# Substitutions in an antibody Fv against a virion structural protein

The target is a virion structural protein: MANAFLSETDKEIGTSAASVFTCPASTESTIIGLSVANRVTSQITVDVELDASGRTSGAEDKVFLVKDAPIPVGGTLVVVGGDQKVVMEPGDIIKVTSDTASSADVVLSHLDIT

The starting Fv, numbered sequentially along each chain, is: VH: QVQLQESGPGLVKPSETLSLTCTVSGFDIGDYDNHWVRQAPGKGLEWLGVIGERGHAHYNTPFTSRLTISVDTSKNQFSLKLSSVTAADTAVYYCARENSDGLDHWGQGTLVTVSS VL: EIVLTQSPDFQSVTPKEKVTITCRASQSVNNLIHWYQQKPDQSPKLLIKHSAFPASGIPSRFSGSGSGTDFTLTINSLEAEDAATYYCQQHYKDLSTFGQGTKLEIK

A model of the two together, with the target as the first chain:
Amino acid sequence: MANAFLSETDKEIGTSAASVFTCPASTESTIIGLSVANRVTSQITVDVELDASGRTSGAEDKVFLVKDAPIPVGGTLVVVGGDQKVVMEPGDIIKVTSDTASSADVVLSHLDIT
Amino acid sequence: QVQLQESGPGLVKPSETLSLTCTVSGFDIGDYDNHWVRQAPGKGLEWLGVIGERGHAHYNTPFTSRLTISVDTSKNQFSLKLSSVTAADTAVYYCARENSDGLDHWGQGTLVTVSS
Amino acid sequence: EIVLTQSPDFQSVTPKEKVTITCRASQSVNNLIHWYQQKPDQSPKLLIKHSAFPASGIPSRFSGSGSGTDFTLTINSLEAEDAATYYCQQHYKDLSTFGQGTKLEIK
């Protein structure tokens, strides 16, 4: 059993959903931080989705951590932070989408246990 | 049962617009990203574009000036229009549903021939 | 643009043997590689998503591995029905590309 603290970054996310992190096979991942920054000169709205539709037993499968969440100019949305954690099973995906082209940057921190 | 079915004219004249419709059943088209992919005779797969759950379309770079993908959620259909076609656009055209980033269901494909 | 290069382009294979097909990406795609099987005159069929996760109903002889730039599709005990062309695909944000394909034929 091995533990690793890792981070994922993605920049200039736009209106096509970005798969920022996919939980690897044979791995349990815990999201310990997730922030989305507005890099443009107007307010944006973002969706952050946990896509668990690849699970054998997952009923619904795609849930929003936030939907249509506004991020003001110069602002950052902290989606996962503080005491909140998000546990991911193999094949789960974190997806981020904006209403505005090339407008959002993401940092996602996770602990992987193999 | 998830199904996708392409429909449209099998023959299109050069310089005209190729227009296809994909009718889906067994799922709500508004809950999934849906793709168009083509395959010229004897060649490999070529990704054309996608239309997402929010209704935004994204196109492969060579097609950005000629390709339009749109969706009609009330009819459970999405469509492709490719303008100014040439013989190089002769291909089998597939529609496909994306689920968890993979294209998990495909239509049977429809051959479109551009006569020159 | 991300280019996917498959190897080999063509392979003549013996039933019951292990077959390995590779896909190399021109830049990192993490594990966002999917594998498809296409038999003559048929639509492509999803085999493996996210490098390693079999699609529903796929026989256990098919497996995938890799991350970053180097990916492998493995058929552990080839069946005659596995003669087909195999494609890798990357899909990330508003861009997707397919590899050029690998054709397997039965000896």
């Amino acid at each position: 059993m091995a533990n690793a603290f890792l981070s994922e970054t993605d920049k200039e996310i736009g209106t096509s959903a970005a798969s920022v992190f996919t939980c690897p096979a044979s791995t349990e991942s815990t999201i310990i931080g997730l922030s989305v920054a507005n890099r443009v000169t107007s307010q944006i709205t973002v969706d952050v989705e946990l896509d668990a539709s690849g699970r054998t037993s997952g009923a619904e499968d795609k849930v929003f951590l936030v939907k249509d969440a506004p991020i003001p100019v110069g602002g950052t949305l902290v989606v996962v932070g503080g005491d909140q954690k998000v546990v991911m099973e193999p094949g789960d995906i974190i997806k981020v989408t904006s209403d505005t082209a090339s407008s959002a940057d993401v940092v996602l921190s996770h602990l992987d246990i193999t | 049962q998830v199904q996708l079915q392409e429909s449209g004219p099998g023959l299109v004249k050069p310089s005209e617009t190729l227009s296809l419709t994909c009718t889906v059943s067994g799922f709500d088209i508004g809950d999934y990203d849906n793709h168009w992919v083509r395959q010229a005779p004897g060649k490999g797969l070529e990704w054309l574009g996608v239309i997402g759950e929010r209704g935004h379309a994204h196109y492969n770079t060579p097609f950005t000036s000629r390709l339009t993908i749109s969706v009609d959620t009330s009819k459970n259909q999405f469509s492709l229009k490719l303008s100014s076609v040439t013989a190089a656009d002769t291909a089998v055209y597939y529609c496909a549903r994306e689920n968890s980033d993979g294209l998990d269901h495909w239509g049977q494909g429809t051959l479109v021939t551009v006569s020159s | 643009e991300i280019v996917l290069t498959q190897s080999p382009d063509f392979q003549s294979v013996t039933p019951k043997e292990k077959v390995t097909i590779t896909c190399r990406a021109s830049q990192s795609v993490n594990n966002l590689i999917h594998w498809y099987q296409q038999k003559p005159d048929q639509s492509p069929k999803l085999l493996i998503k996210h490098s390693a996760f079999p699609a529903s109903g796929i026989p256990s002889r098919f497996s995938g591995s890799g991350s970053g730039t180097d990916f492998t599709l493995t058929i552990n005990s080839l069946e005659a029905e596995d003669a087909a062309t195999y494609y890798c695909q990357q899909h990330y944000k508003d861009l997707s590309t397919f590899g050029q394909g690998t054709k397997l034929e039965i000896k």

All structures and outcomes here come from calculation, and none from measurement.

## Heavy-chain p.Gly52Tyr

Heavy-chain p.Gly52Tyr leaves predicted binding essentially unchanged. Glycine has no lasting target contact, whereas tyrosine rests against target Ser16 and Ala17, and heavy-chain Glu98 gains a salt bridge to target Lys95. These additions bring no evident advantage, so the starting design remains the current lead.

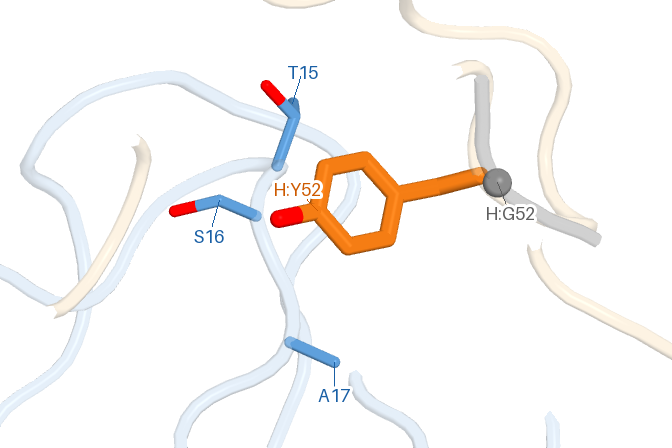
Heavy-chain p.Gly52Tyr, with the old residue in gray, the new in orange, and target Thr15, Ser16 and Ala17 in blue. These views use one predicted model apiece and draw its polar contacts as dashes; the discussion ignores those that don't recur across predictions.

## Heavy-chain p.Ser100Arg

Heavy-chain p.Ser100Arg is strongly disfavored by the calculation and is discarded. This CDR-H3 serine hydrogen-bonds to target Ser53. The arginine cannot be placed reliably, so its contacts offer no explanation, although so long a side chain may be hard to accommodate.

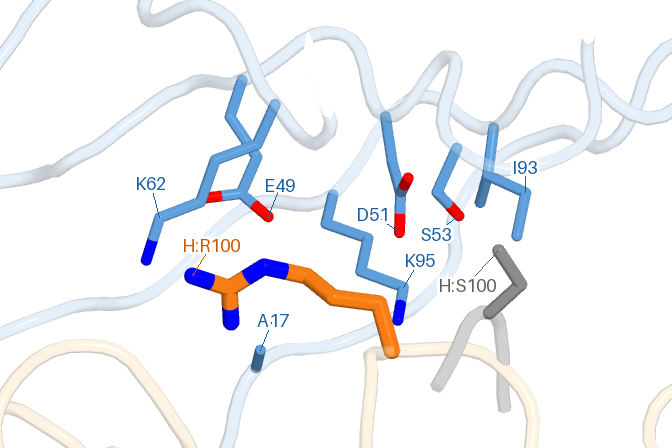
Heavy-chain p.Ser100Arg among target residues including Asp51, Ser53 and Lys95.

## Light-chain p.Ala52Val

Light-chain p.Ala52Val ranks higher and gives a new current lead. Alanine at this CDR-L2 position makes no persistent contact, and the larger, branched valine only grazes target Ala25. Elsewhere, the backbone of heavy-chain Asp31 gains a hydrogen bond to target Lys62. These modest changes do not clearly explain the gain.

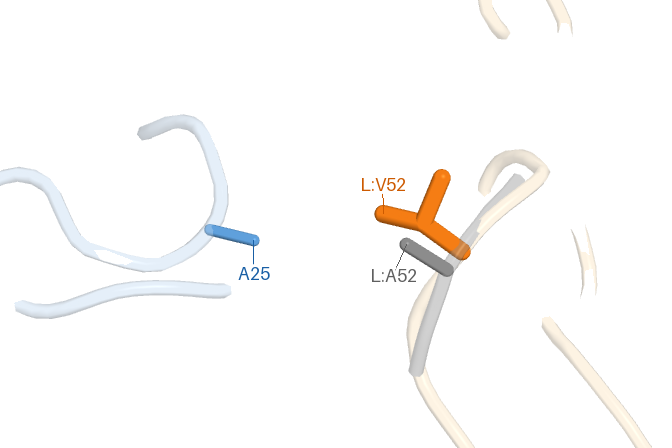
Light-chain p.Ala52Val beside target Ala25.

## Heavy-chain p.Ser100His

With heavy-chain p.Ser100His, predicted binding is much weaker, and serine stays. In the current lead, serine hydrogen-bonds to target Asp51 and Ser53. Histidine preserves those bonds, lies against target Asp51 and Ile93, and bonds to the target Gly91 backbone. However, light-chain Lys93 loses its packing with target Ala18, and light-chain Asp94 its backbone bond to target Ser16. Making room for the ring may disturb the wider fit.

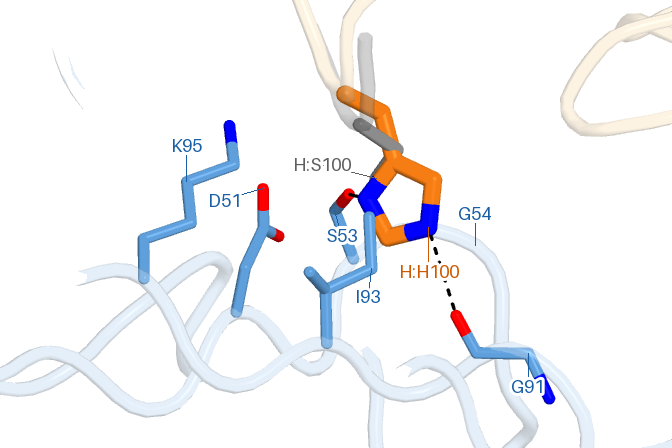
Heavy-chain p.Ser100His with target Asp51, Ser53, Gly91 and Ile93.

## Heavy-chain p.Glu53Leu + p.His58Gln

The CDR-H2 pair heavy-chain p.Glu53Leu + p.His58Gln is computed to be unfavorable and is dropped. The glutamate sits near the like-charged target Glu49 but forms a salt bridge with target Lys62; leucine engages neither. The histidine hydrogen-bonds to target Thr15 and packs against it and Ser16, which glutamine merely brushes. Backbone bonds from heavy-chain Asp31 and light-chain Asp94 also disappear. Either substitution could be responsible.

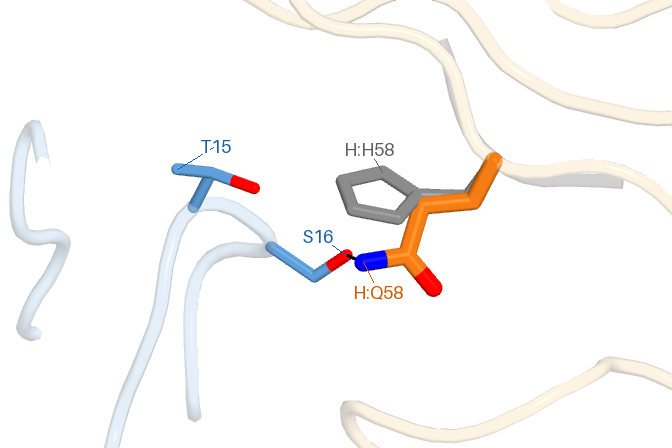
Heavy-chain p.His58Gln next to target Thr15 and Ser16.

## Heavy-chain p.His56Phe + light-chain p.Asp94Glu

Heavy-chain p.His56Phe + light-chain p.Asp94Glu improves predicted binding, and both enter the current lead. In CDR-H2, phenylalanine keeps histidine's contact with target Thr15 and also reaches target Asp99. In CDR-L3, the aspartate's backbone hydrogen bond to target Ser16 gives way to packing by the longer glutamate. Better surface coverage may underlie the gain, but this step cannot apportion the credit.

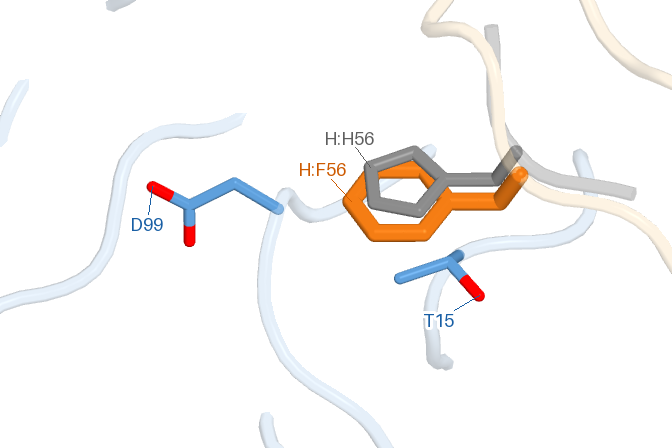
Heavy-chain p.His56Phe with target Thr15 and Asp99.

## Heavy-chain p.Glu98Tyr + p.Asp101Glu

Heavy-chain p.Glu98Tyr + p.Asp101Glu, both in CDR-H3, ranks far lower and is not retained. Tyrosine gives up a glancing contact with target Lys95. The aspartate hydrogen-bonds to target Ser19 and pairs with target Lys95, whereas its replacement lies against target Ile93. Heavy-chain Ser100 switches from target Ser53 to Lys95, and some light-chain contacts lapse. Glutamate's extra methylene may misplace the charge, though the tyrosine could also contribute.

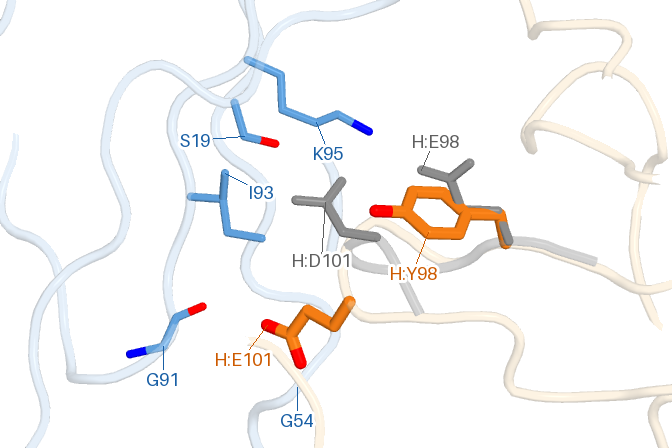
Heavy-chain p.Glu98Tyr + p.Asp101Glu near target Ser19, Ile93 and Lys95.

## Light-chain p.Lys49His + p.Lys93Met

After light-chain p.Lys49His + p.Lys93Met, predicted binding is sharply reduced, so both lysines stay. Framework position 49 has no stable target contact with either residue. Light-chain Lys93, in CDR-L3, forms a salt bridge with target Asp10, hydrogen-bonds with target Lys11 and Ser16, and packs against target Ile13 and Ala18. Uncharged methionine only skims target Ser16, making it the likelier cause, although it is not tested alone.

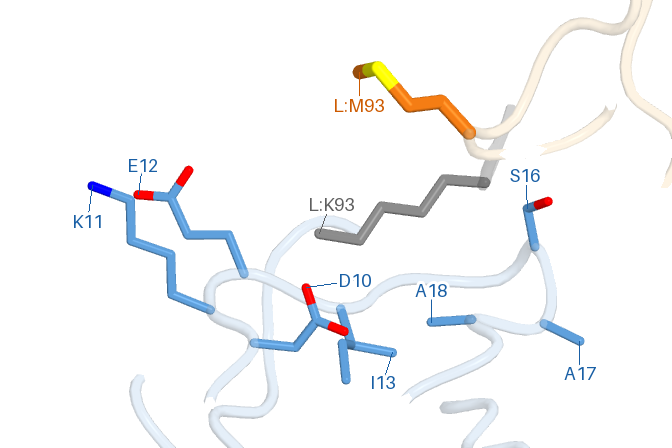
Light-chain p.Lys93Met with target Asp10, Lys11, Ile13, Ser16 and Ala18.

## Heavy-chain p.Asn99Gln

Heavy-chain p.Asn99Gln ranks about level with the current lead, which is kept. The longer CDR-H3 amide packs against target Ser53 where asparagine hydrogen-bonds to it. Meanwhile, heavy-chain Ser100 exchanges its bond to target Asp51 for one to the target Gly54 backbone. The trades appear to cancel.

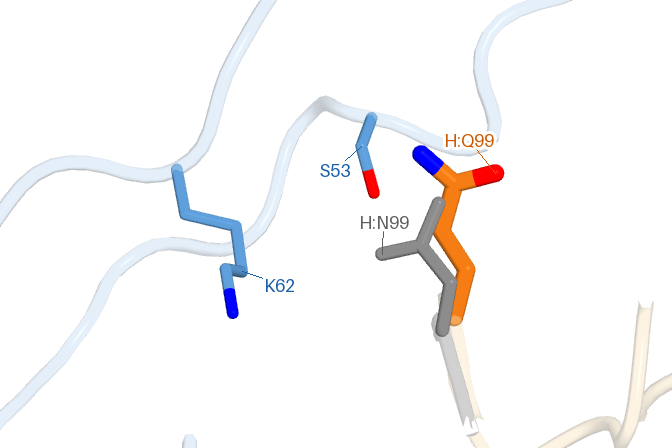
Heavy-chain p.Asn99Gln beside target Ser53 and Lys62.

## Heavy-chain p.Asp101Trp

Heavy-chain p.Asp101Trp is disfavored by the calculation and set aside. The indole covers target Gly54, Gly91 and Ile93 but forfeits the aspartate's hydrogen bond to target Ser19 and salt bridge to target Lys95. Heavy-chain Ser100 again moves from target Ser53 to Lys95. Together with the earlier glutamate, this suggests that nonpolar contact cannot replace a short, well-placed carboxylate here.

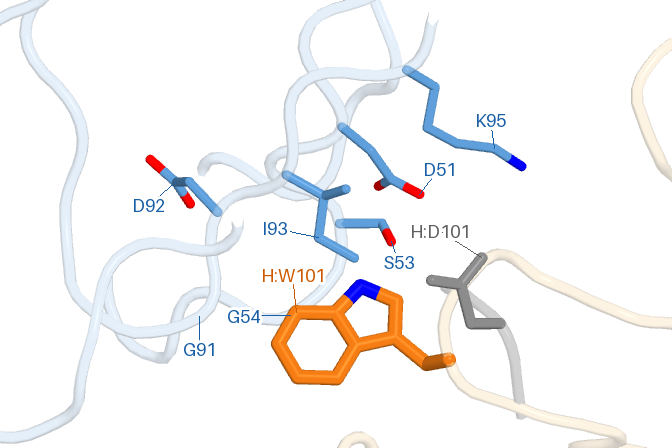
Heavy-chain p.Asp101Trp with target Gly54, Gly91, Ile93 and Lys95.

## Heavy-chain p.Gly52Tyr + light-chain p.Asn30Arg

Heavy-chain p.Gly52Tyr + light-chain p.Asn30Arg is computed to be favorable, and both join the current lead. Neither original residue holds a target contact. Tyrosine now packs against target Ser16 and Ala17 and hydrogen-bonds to the former, while the CDR-L1 arginine bonds to the target Thr9 backbone and forms a salt bridge with target Asp10.

Elsewhere, heavy-chain Glu98 pairs with target Lys95, and target Lys62 exchanges heavy-chain Asp31 and Glu53 for heavy-chain Asn99. Because tyrosine alone is neutral in the starting design, the gain plausibly comes from the arginine or from the combination.

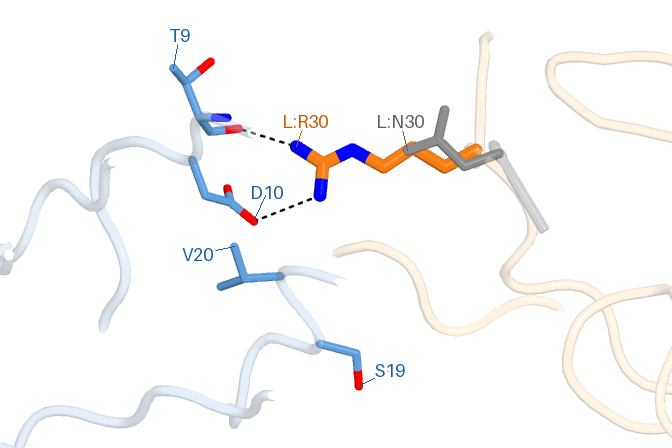
Light-chain p.Asn30Arg near target Thr9, Asp10, Ser19 and Val20.

## Heavy-chain p.Phe56Tyr

With heavy-chain p.Phe56Tyr, predicted binding is about the same, and phenylalanine is retained. Both rings lie against target Thr15 and Asp99. The added hydroxyl finds no bonding partner on the target, suggesting that the ring is what matters.

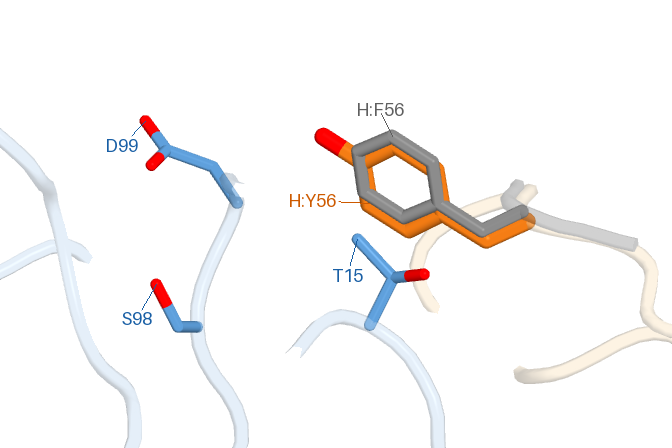
Heavy-chain p.Phe56Tyr with target Thr15, Ser98 and Asp99.

## Heavy-chain p.His58Arg + light-chain p.Lys93His

Heavy-chain p.His58Arg + light-chain p.Lys93His ranks lower and goes no further. Arginine hydrogen-bonds to target Thr15 and Ser16 but lacks the original ring's packing against them. On the light chain, the mostly neutral histidine touches and hydrogen-bonds to target Asp10 without reproducing lysine's salt bridge. The cost may lie in lost packing, lost charge pairing or both.

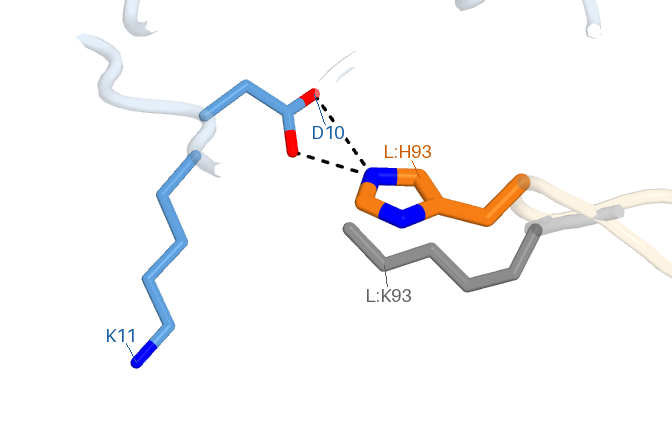
Light-chain p.Lys93His beside target Asp10 and Lys11.

## Heavy-chain p.Glu53Phe + p.Phe56Glu

Heavy-chain p.Glu53Phe + p.Phe56Glu is computed to be highly unfavorable, and the current lead stands. Phenylalanine at position 53 removes the like charge near target Glu49 and meets target Phe64. Glutamate at position 56 keeps the contact with target Thr15 but loses target Asp99, which may repel it. Between them, heavy-chain Arg54 loses contacts with target Thr45, Asp47 and Thr97, so either substitution may unsettle the loop.

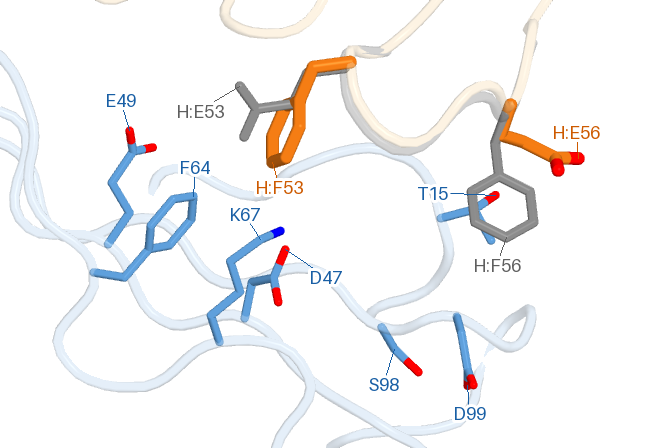
Heavy-chain p.Glu53Phe + p.Phe56Glu among target Thr15, Glu49, Phe64 and Asp99.

## Heavy-chain p.Tyr52Asp + p.Ser100Arg

For heavy-chain p.Tyr52Asp + p.Ser100Arg, predicted binding is weaker, and neither is kept. Aspartate abandons tyrosine's contacts with target Ser16 and Ala17 and scarcely reaches target Thr15. Arginine forms a salt bridge with target Asp51, bonds to the target backbone and packs against target Gly54 and Ile93, but lacks serine's bond to target Ser53. Heavy-chain Arg54 also rearranges its contacts. The new charge pair apparently fails to offset the combined losses.

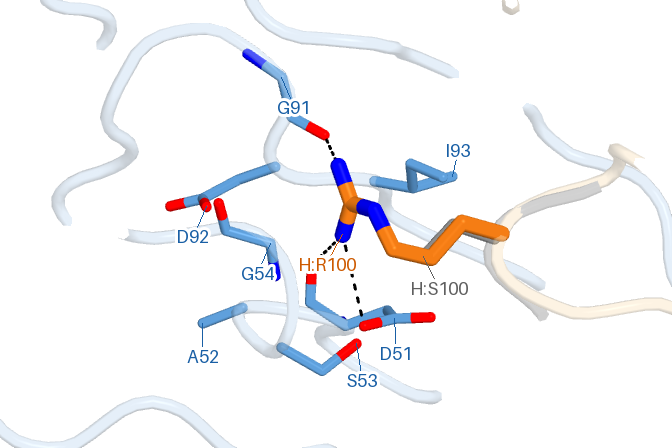
Heavy-chain p.Ser100Arg with target Asp51, Ser53, Gly54, Gly91 and Ile93.

## Heavy-chain p.Arg54Asn

Heavy-chain p.Arg54Asn reduces predicted binding and is rejected. This CDR-H2 arginine forms salt bridges with target Asp47 and Asp68, and hydrogen-bonds to target Thr45 and the backbone of target Thr97 and Ser98. Asparagine makes only marginal contact with target Thr15 and Thr97. It probably lacks both the reach and the charge that this acidic patch rewards.

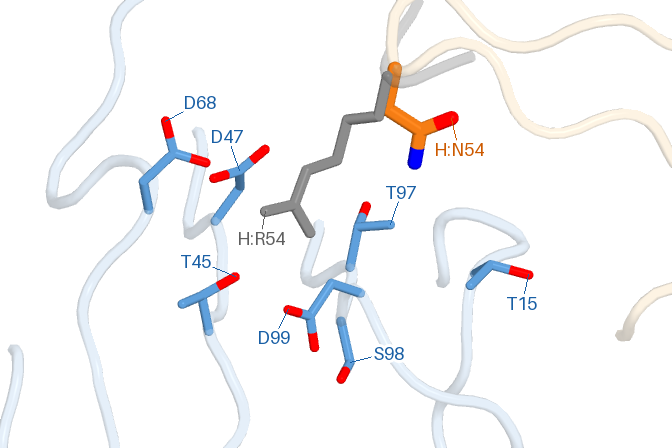
Heavy-chain p.Arg54Asn near target Thr45, Asp47, Asp68, Thr97 and Ser98.

## Heavy-chain p.Ser100Phe + light-chain p.Leu32Phe

Heavy-chain p.Ser100Phe + light-chain p.Leu32Phe ranks far below the current lead and is discarded. The heavy-chain ring trades serine's hydrogen bonds to target Asp51 and Ser53 for packing against target Gly54, Gly91 and Ile93. In CDR-L1, phenylalanine contacts target Ser19 as leucine does. Light-chain Arg30 loses its salt bridge, and heavy-chain Asn99 its bond to target Lys62. Excess bulk at heavy-chain position 100 would fit the earlier steps, though either ring could contribute.

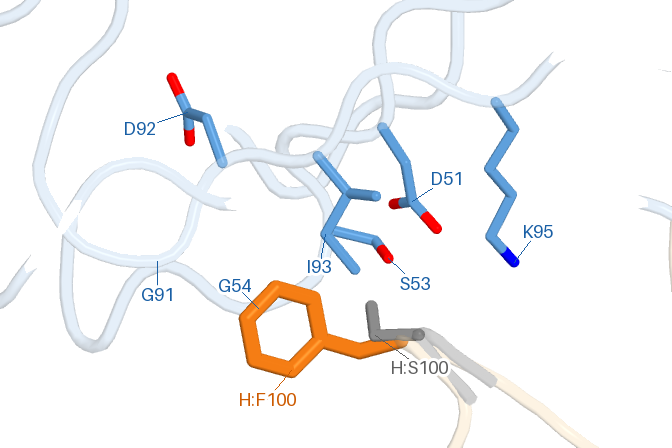
Heavy-chain p.Ser100Phe with target Asp51, Ser53, Gly54, Gly91 and Ile93.

## The resulting design and the target's preferences

The best design carries heavy-chain p.Gly52Tyr + p.His56Phe and light-chain p.Asn30Arg + p.Ala52Val + p.Asp94Glu. It ranks far higher than the start, and its interface is modelled with confidence.

Its sequence is: VH: QVQLQESGPGLVKPSETLSLTCTVSGFDIGDYDNHWVRQAPGKGLEWLGVIYERGFAHYNTPFTSRLTISVDTSKNQFSLKLSSVTAADTAVYYCARENSDGLDHWGQGTLVTVSS VL: EIVLTQSPDFQSVTPKEKVTITCRASQSVRNLIHWYQQKPDQSPKLLIKHSVFPASGIPSRFSGSGSGTDFTLTINSLEAEDAATYYCQQHYKELSTFGQGTKLEIK

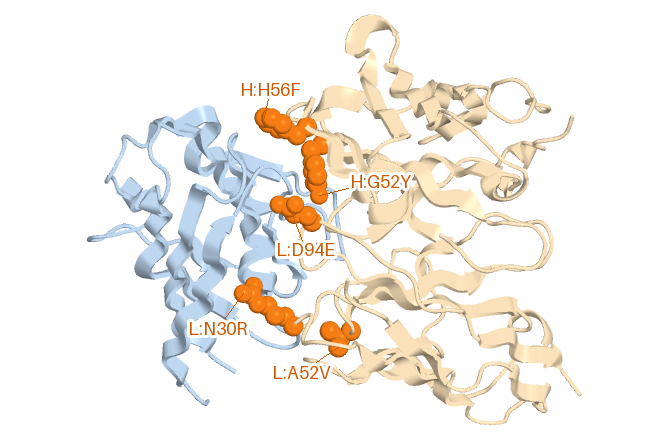
The whole final complex, with the target in pale blue, the binder in pale orange and side chains that differ from the start as orange spheres.

The predictions favor complementary charges of suitable length: heavy-chain Arg54 against target Asp47 and Asp68, heavy-chain Asp101 and Glu98 against target Lys95, and light-chain Arg30 and Lys93 against target Asp10. They also favor rings along target Thr15 to Ala17, supplied by heavy-chain Tyr52, His58 and either phenylalanine or tyrosine at position 56. Light-chain His50 and Phe53 add packing around target Thr22, Ala25 and Ile93, but are never varied.

Heavy-chain position 100 is best left small and polar, since every design with a larger residue there ranks lower, even when it adds contacts. The predictions likewise argue against enlarging heavy-chain Asp101 or shortening heavy-chain Arg54. On the weaker evidence of paired substitutions, they also discourage neutralizing light-chain Lys93 or placing acids at heavy-chain positions 52 and 56.